Engineer: The target is a bacterial DUF3347 domain-containing protein, with this sequence: MKNIILSILLVTFTIGSSNAQNTKVKSQFSIDKIVTNYLTLKNALTKDDAKSAASAGKVLYAAFNTVNVNSIDAKLKKDYLDIAESAKENAEHIGDNAGKIDHQREHFVSLSKDINDLIKLFGTKQKLYQDFCPMADDGKGAIWISEIKDIKNPYYGSKMLTCGSMRKAL

The starting design is a 79-residue minibinder: QSKKEIRKEMIDEVAEIFKEWEEAKEKGEPLDKVREKFEELAEKYAKNEDQLKKFKRMLENPDDLDLNEVLDAFSDFLQ

Predicted complex (target, then binder):
Amino acid sequence: MKNIILSILLVTFTIGSSNAQNTKVKSQFSIDKIVTNYLTLKNALTKDDAKSAASAGKVLYAAFNTVNVNSIDAKLKKDYLDIAESAKENAEHIGDNAGKIDHQREHFVSLSKDINDLIKLFGTKQKLYQDFCPMADDGKGAIWISEIKDIKNPYYGSKMLTCGSMRKAL
Amino acid sequence: QSKKEIRKEMIDEVAEIFKEWEEAKEKGEPLDKVREKFEELAEKYAKNEDQLKKFKRMLENPDDLDLNEVLDAFSDFLQ
Repeated sequence: MKNIILSILLVTFTIGSSNAQNTKVKSQFSIDKIVTNYLTLKNALTKDDAKSAASAGKVLYAAFNTVNVNSIDAKLKKDYLDIAESAKENAEHIGDNAGKIDHQREHFVSLSKDINDLIKLFGTKQKLYQDFCPMADDGKGAIWISEIKDIKNPYYGSKMLTCGSMRKAL
Repeated sequence: QSKKEIRKEMIDEVAEIFKEWEEAKEKGEPLDKVREKFEELAEKYAKNEDQLKKFKRMLENPDDLDLNEVLDAFSDFLQ
């Protein structure tokens, strides 16, 4: 009879803290299609192309309508629906104003805030940047979201294409 | 009407000087002329002497304009 007391504690300490980044990556629901269509719209505005911006606005509106809201985490569903309602309204107005780029850019202010809020809630797979122009929105300042580091201003296009700076990486 | 027209005129003037700033930066030219134009524009639009003095002091710093600080100052003039 041999009593062997082997106190080997094989406890793996997982120091990994789940936080906002984990929420961004692990969501079954993805905003990637919404973001891609927003970036198409942004890029049309950087080129002063109201027709392409209107087409992208309609595609973005339709992308929201394809979302299965039952796939969204229950804790985030209300926030998603509130943001999506605003984003859809602004995307629809952009789509309806193919000949009026100044009106499209007005709605793009609010749409950019909405997309920023969606990225904060759900994250994205791609690297994105929050940019800011202090002269946009009649001098109140406005943000946009970009896939590139270079500043290409959607509010002014060729008039002030490099107006602004990156506030932060998302 | 007149306030909205003044705001639009100021934004257009800032945009023109900003384009000159970009061209000078691309060519590697001194920014002294661009600085002077921003100062003249600030003399036209600053709401009070304190804004103007703060703006001019910001531009006294030597060789590097911080364009974001310049743009922020002009947005404050629109308040």

How does it sit?

Analyst: The structures and binding effects here, however plausible, are computed rather than measured. Binder helices 1 and 4 lie against a site made mostly of loops. On helix 1, R7, I11 and V14 meet a patch formed by target M135, D138 and Y156. Binder D12 forms a salt bridge with target K159, A15 and F18 touch target M160, and E22 hydrogen-bonds to target T162. On helix 4, L71 rests against target P134 and M135, and S75 and L78 against target G139.

Engineer: True or false: the S75A mutant binds less tightly than the starting design.

Analyst: False; it is predicted to bind more tightly. Serine touches target G139, and alanine reaches target P134 as well, so a small nonpolar group seems to suit this spot. Binder F74 also meets target M135, and binder Q79 hydrogen-bonds to the G139 backbone. This becomes the working design.

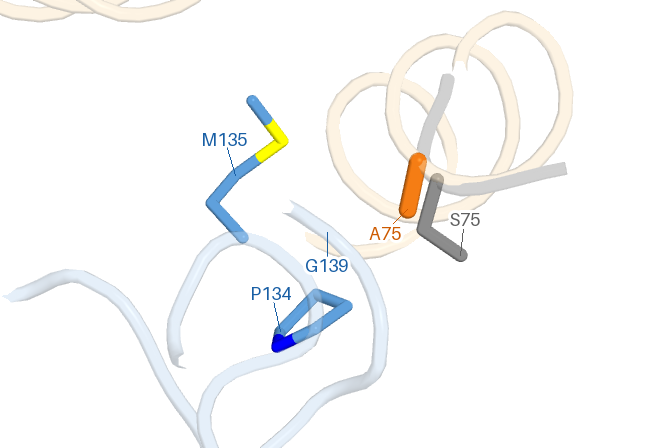
S75A beside target P134, M135 and G139, with the old side chain gray, the new one orange and target residues blue. Throughout, dashed lines are the polar contacts of just the one model drawn; the text follows the consensus of the predictions, so the two can differ.

Engineer: Does the E22M mutant bind more tightly than the working design?

Analyst: No; predicted binding is weaker. The glutamate on helix 1 hydrogen-bonds to target T162, whereas methionine only grazes it, probably a poor exchange beside a hydroxyl group. Binder F74 and A75 also lose contacts. E22 stays.

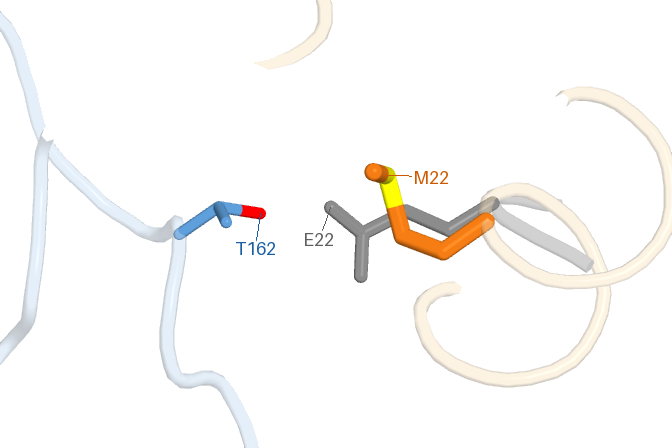
E22M beside target T162.

Engineer: I only have budget for mutants that improve binding. Does L71M qualify?

Analyst: It qualifies; predicted binding goes up. Both side chains lie against target M135 and C163, so the list of partners doesn't explain the gain, though flexible methionine may fit between them better. Binder E22 adds a hydrogen bond to the target T162 backbone. L71M joins the working design.

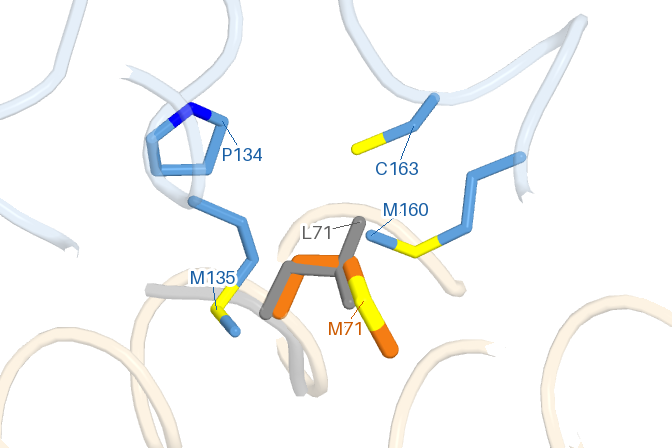
L71M among target P134, M135, M160 and C163.

Engineer: How would you describe the impact of E22D/L78Y?

Analyst: Strongly negative, by prediction. The shorter aspartate keeps a hydrogen bond to target T162 but loses glutamate's backbone bond and snug fit there. On helix 4, tyrosine touches target D138 as well as leucine's partner G139, while binder A75 leaves target P134. Short reach, added bulk or both could be responsible, and neither edit is kept.

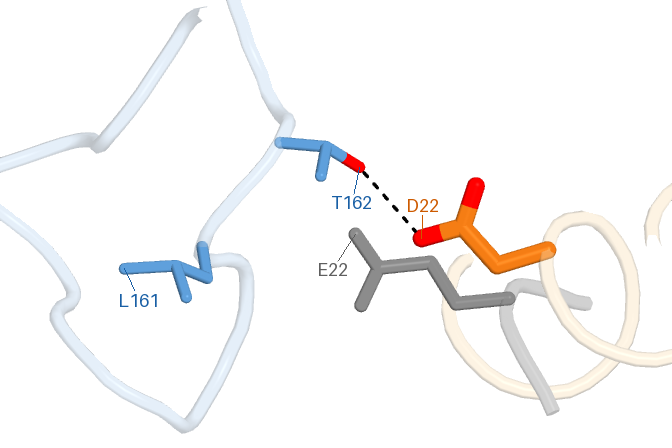
The E22D edit of this pair, beside target L161 and T162.

Engineer: Is binding impaired by D12T/L78K?

Analyst: Yes, impaired in the prediction. Neutral threonine gives up the salt bridge to target K159, and lysine loses leucine's contact with target G139. Neither finds a lasting partner. Either loss could matter, and the working design is unchanged.

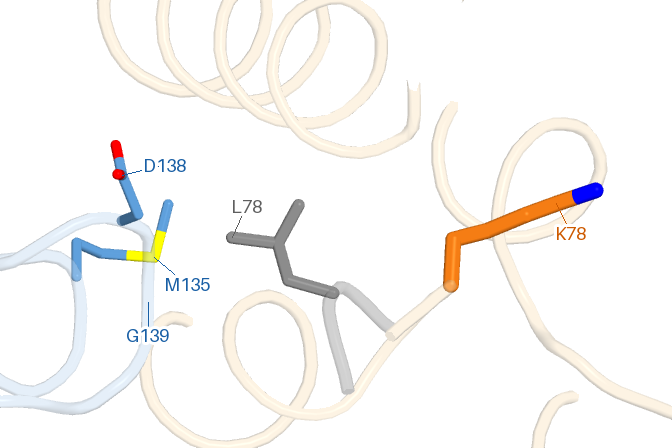
The L78K edit of this pair, near target M135, D138 and G139.

Engineer: True or false: the F18M mutant binds less tightly than the working design.

Analyst: True, and the predicted drop is large. The phenylalanine on helix 1 spans target M160, T162 and C163, while methionine reaches only M160. Binder F74 and A75 also lose contacts, which suggests that the broad ring helps seat both helices. F18 stays.

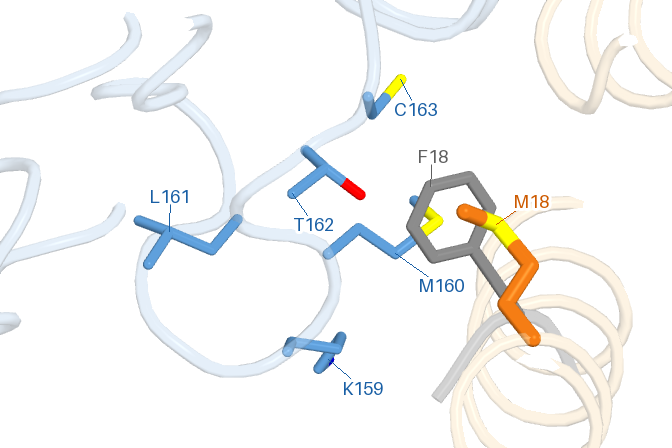
F18M against target K159, M160, L161, T162 and C163.

Engineer: Does I11H give tighter binding?

Analyst: No; binding is predicted to be far weaker. Isoleucine lies against target D138 and Y156. Histidine keeps D138 but trades Y156 for M135, which binder F74 stops touching. A polar ring probably fills this space less well than a branched hydrocarbon, so I11 remains.

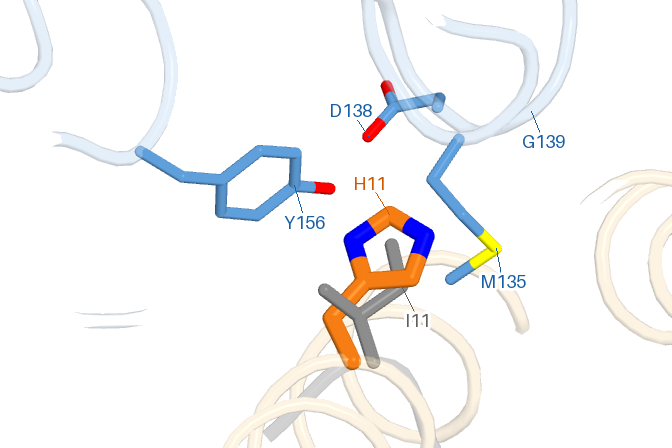
I11H among target M135, D138, G139 and Y156.

Engineer: Does D12G/A15D earn a place in my budget?

Analyst: It doesn't; predicted binding falls sharply. The mutant has no reliably modelled position on the target, so its contacts can't be read. Glycine removes the charge that pairs with target K159 and may loosen helix 1, while aspartate puts a charge where alanine touches nonpolar target M160. Both are plausible causes, and both edits are dropped.

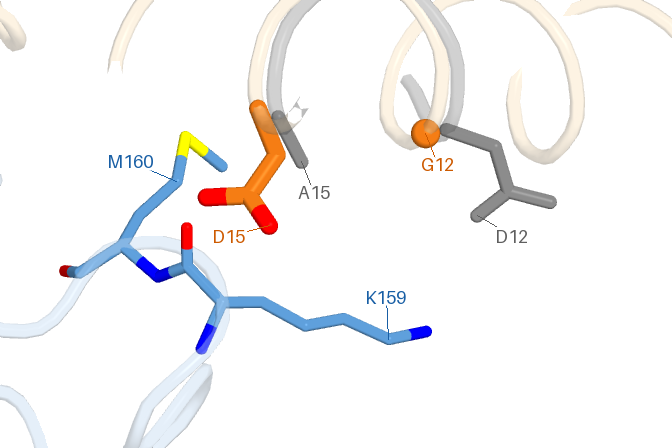
D12G/A15D near target K159 and M160, with the mutant laid onto the earlier design's pose.

Engineer: What is the impact of E22S?

Analyst: Negative, most likely. Serine can form hydrogen bonds, but it makes no lasting contact with target T162, which glutamate engages through both side chain and backbone. Together with the methionine result, this suggests that the position needs both length and a polar tip. E22 stays.

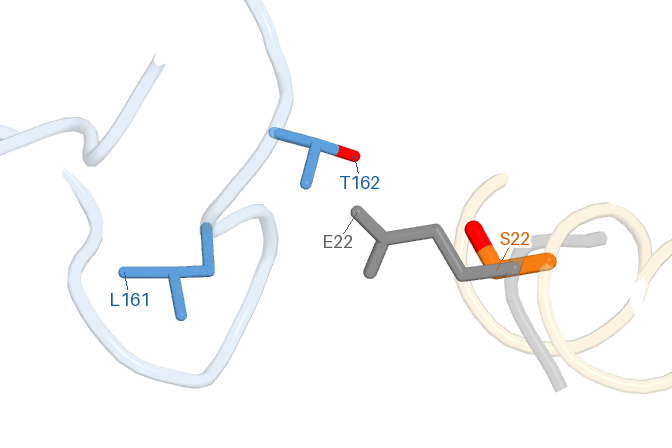
E22S near target L161 and T162.

Engineer: Does F18Q impair binding?

Analyst: Yes, severely, according to the prediction. Glutamine hydrogen-bonds to target T162 but gives up the ring's packing across M160, T162 and C163. As with methionine, the likely problem is lost coverage, and a new hydrogen bond doesn't make up for it. F18 is retained.

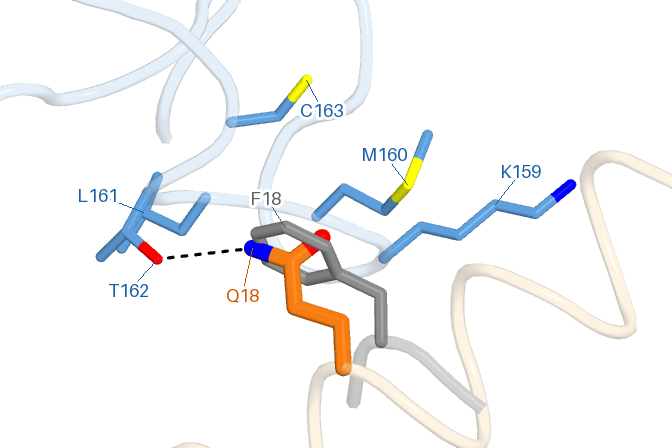
F18Q against target K159, M160, L161, T162 and C163.

Engineer: True or false: the D72V/D76P mutant binds less tightly than the working design.

Analyst: False; it is predicted to bind far more tightly. Both edits are on helix 4. Valine replaces a charged group against target P134, a plausibly better match for proline's nonpolar ring. Position 76 has no lasting target contact before or after, though proline could reshape the end of the helix.

Elsewhere, binder R7 gains a salt bridge to target D138, K19 meets target K159 and Q79 settles against target G139, while E22 loses its bond to the T162 backbone. The credit can't be divided between the edits, and both enter the working design.

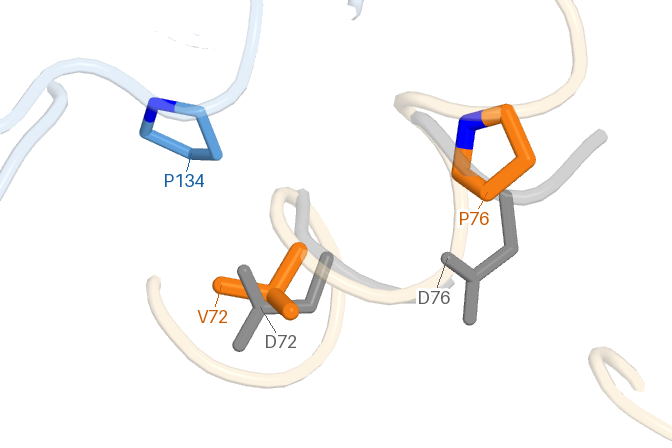
D72V/D76P, shown with target P134.

Engineer: Does the L78S mutant bind more tightly than this new working design?

Analyst: No; computed binding is weaker. Leucine now lies against target M135 and G139. Serine swaps that packing for a hydrogen bond to the G139 backbone, which apparently is worth less than the nonpolar contact. L78 stays.

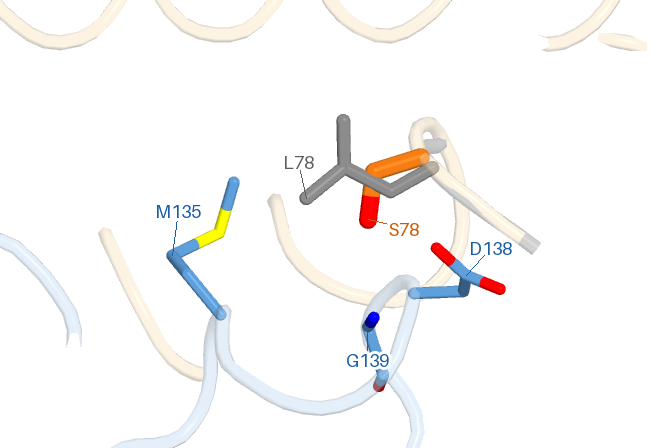
L78S near target M135, D138 and G139.

Engineer: Does N48T qualify as an improvement?

Analyst: It doesn't; predicted binding is about flat. The position is in a binder loop, and neither asparagine nor threonine engages the target. The edit isn't carried forward.

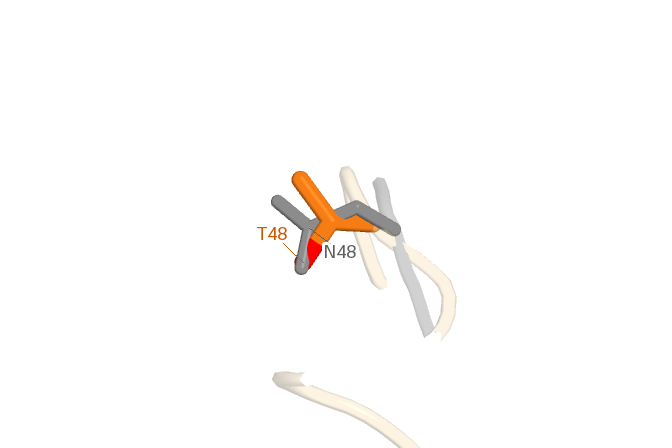
N48T, with no target residue close enough to draw.

Engineer: How would you describe the effect of A75D?

Analyst: Very negative, most likely. Alanine fits against target P134 and G139. Aspartate touches target M135 instead, and the whole binder shifts. Binder R7 loses its salt bridge to target D138 as K4 picks one up, I11 leaves target Y156, and V14 leaves target M135. The spot seems unable to take a larger, charged group without moving both helices. A75 stays.

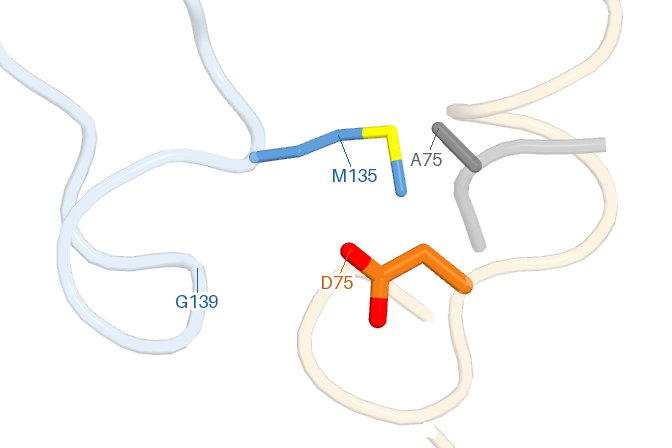
A75D near target M135 and G139, with the old binder laid onto the new pose.

Engineer: Is binding impaired by L31K/E60K?

Analyst: No, it's predicted to be roughly preserved. Position 31 is in a binder loop and position 60 on helix 3, and neither holds a target contact before or after. The added positive charge seems to matter little there, and the pair isn't adopted.

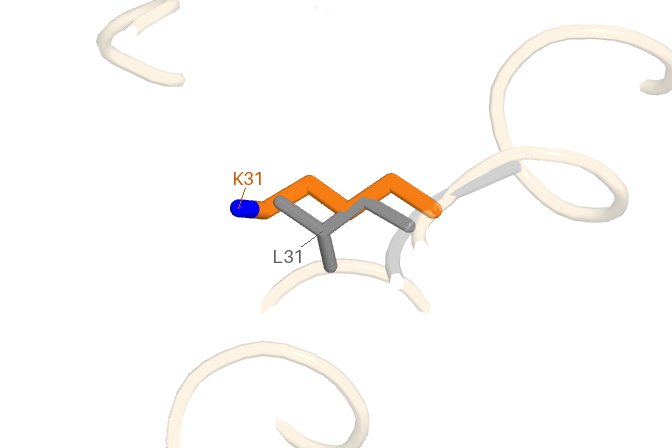
The L31K edit of this pair, with no target residue close enough to draw.

Engineer: True or false: the L78F mutant binds less tightly than the working design.

Analyst: True, it is predicted to bind less tightly. Phenylalanine keeps leucine's contact with target M135 but loses G139, and binder F74 comes off M135. Since serine also falls short, shape seems to matter here along with nonpolar character. L78 remains.

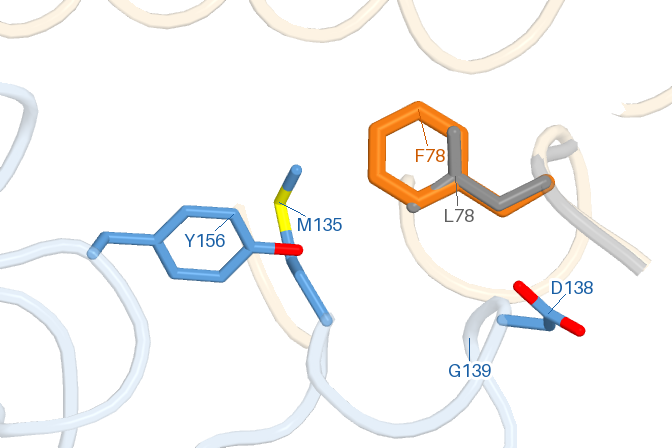
L78F among target M135, D138, G139 and Y156.

Engineer: Does the E39I mutant bind more tightly?

Analyst: No, predicted binding is essentially unchanged. This position on helix 2 has no lasting target contact as glutamate or isoleucine, so the new nonpolar surface has no partner there. The edit is left out.

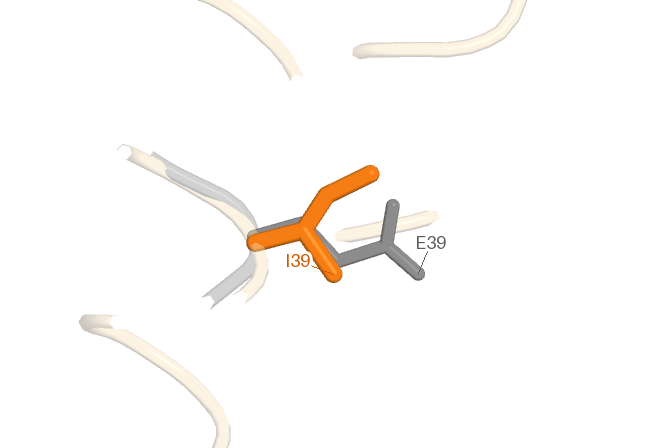
E39I, with no target residue close enough to draw.

Engineer: Which design comes out best overall?

Analyst: The one carrying L71M/D72V/S75A/D76P, all on helix 4. It is predicted to bind far better than the start, with a confidently modelled interface. Its sequence is: QSKKEIRKEMIDEVAEIFKEWEEAKEKGEPLDKVREKFEELAEKYAKNEDQLKKFKRMLENPDDLDLNEVMVAFAPFLQ

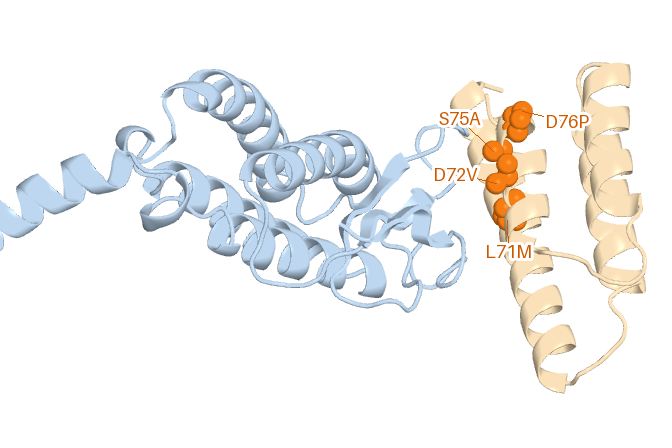
The final complex, with the target pale blue, the binder pale orange and side chains that differ from the start as orange spheres.

Engineer: So what does this target want from a binder?

Analyst: The predictions favor well-fitted nonpolar contacts with polar partners around them. On helix 1, that means an aromatic ring at 18 across target M160, T162 and C163, a branched hydrocarbon at 11 against target Y156, and a long, polar-tipped glutamate at 22 for target T162. The best design also pairs R7 with target D138 and D12 with target K159, and keeps a small A15 by target M160, though no single edit tests those positions.

On helix 4, they favor methionine at 71 against target M135 and C163, alanine at 75 against P134 and G139, and leucine at 78 against M135 and G139. Valine at 72, beside target P134, and proline at 76 are supported only as a pair.

They argue against a charged, larger residue at 75, a polar ring at 11, an aromatic ring at 78, and trading the packing at 18 or 78 for a hydrogen bond. The edits tried away from the interface offer no clear predicted gain.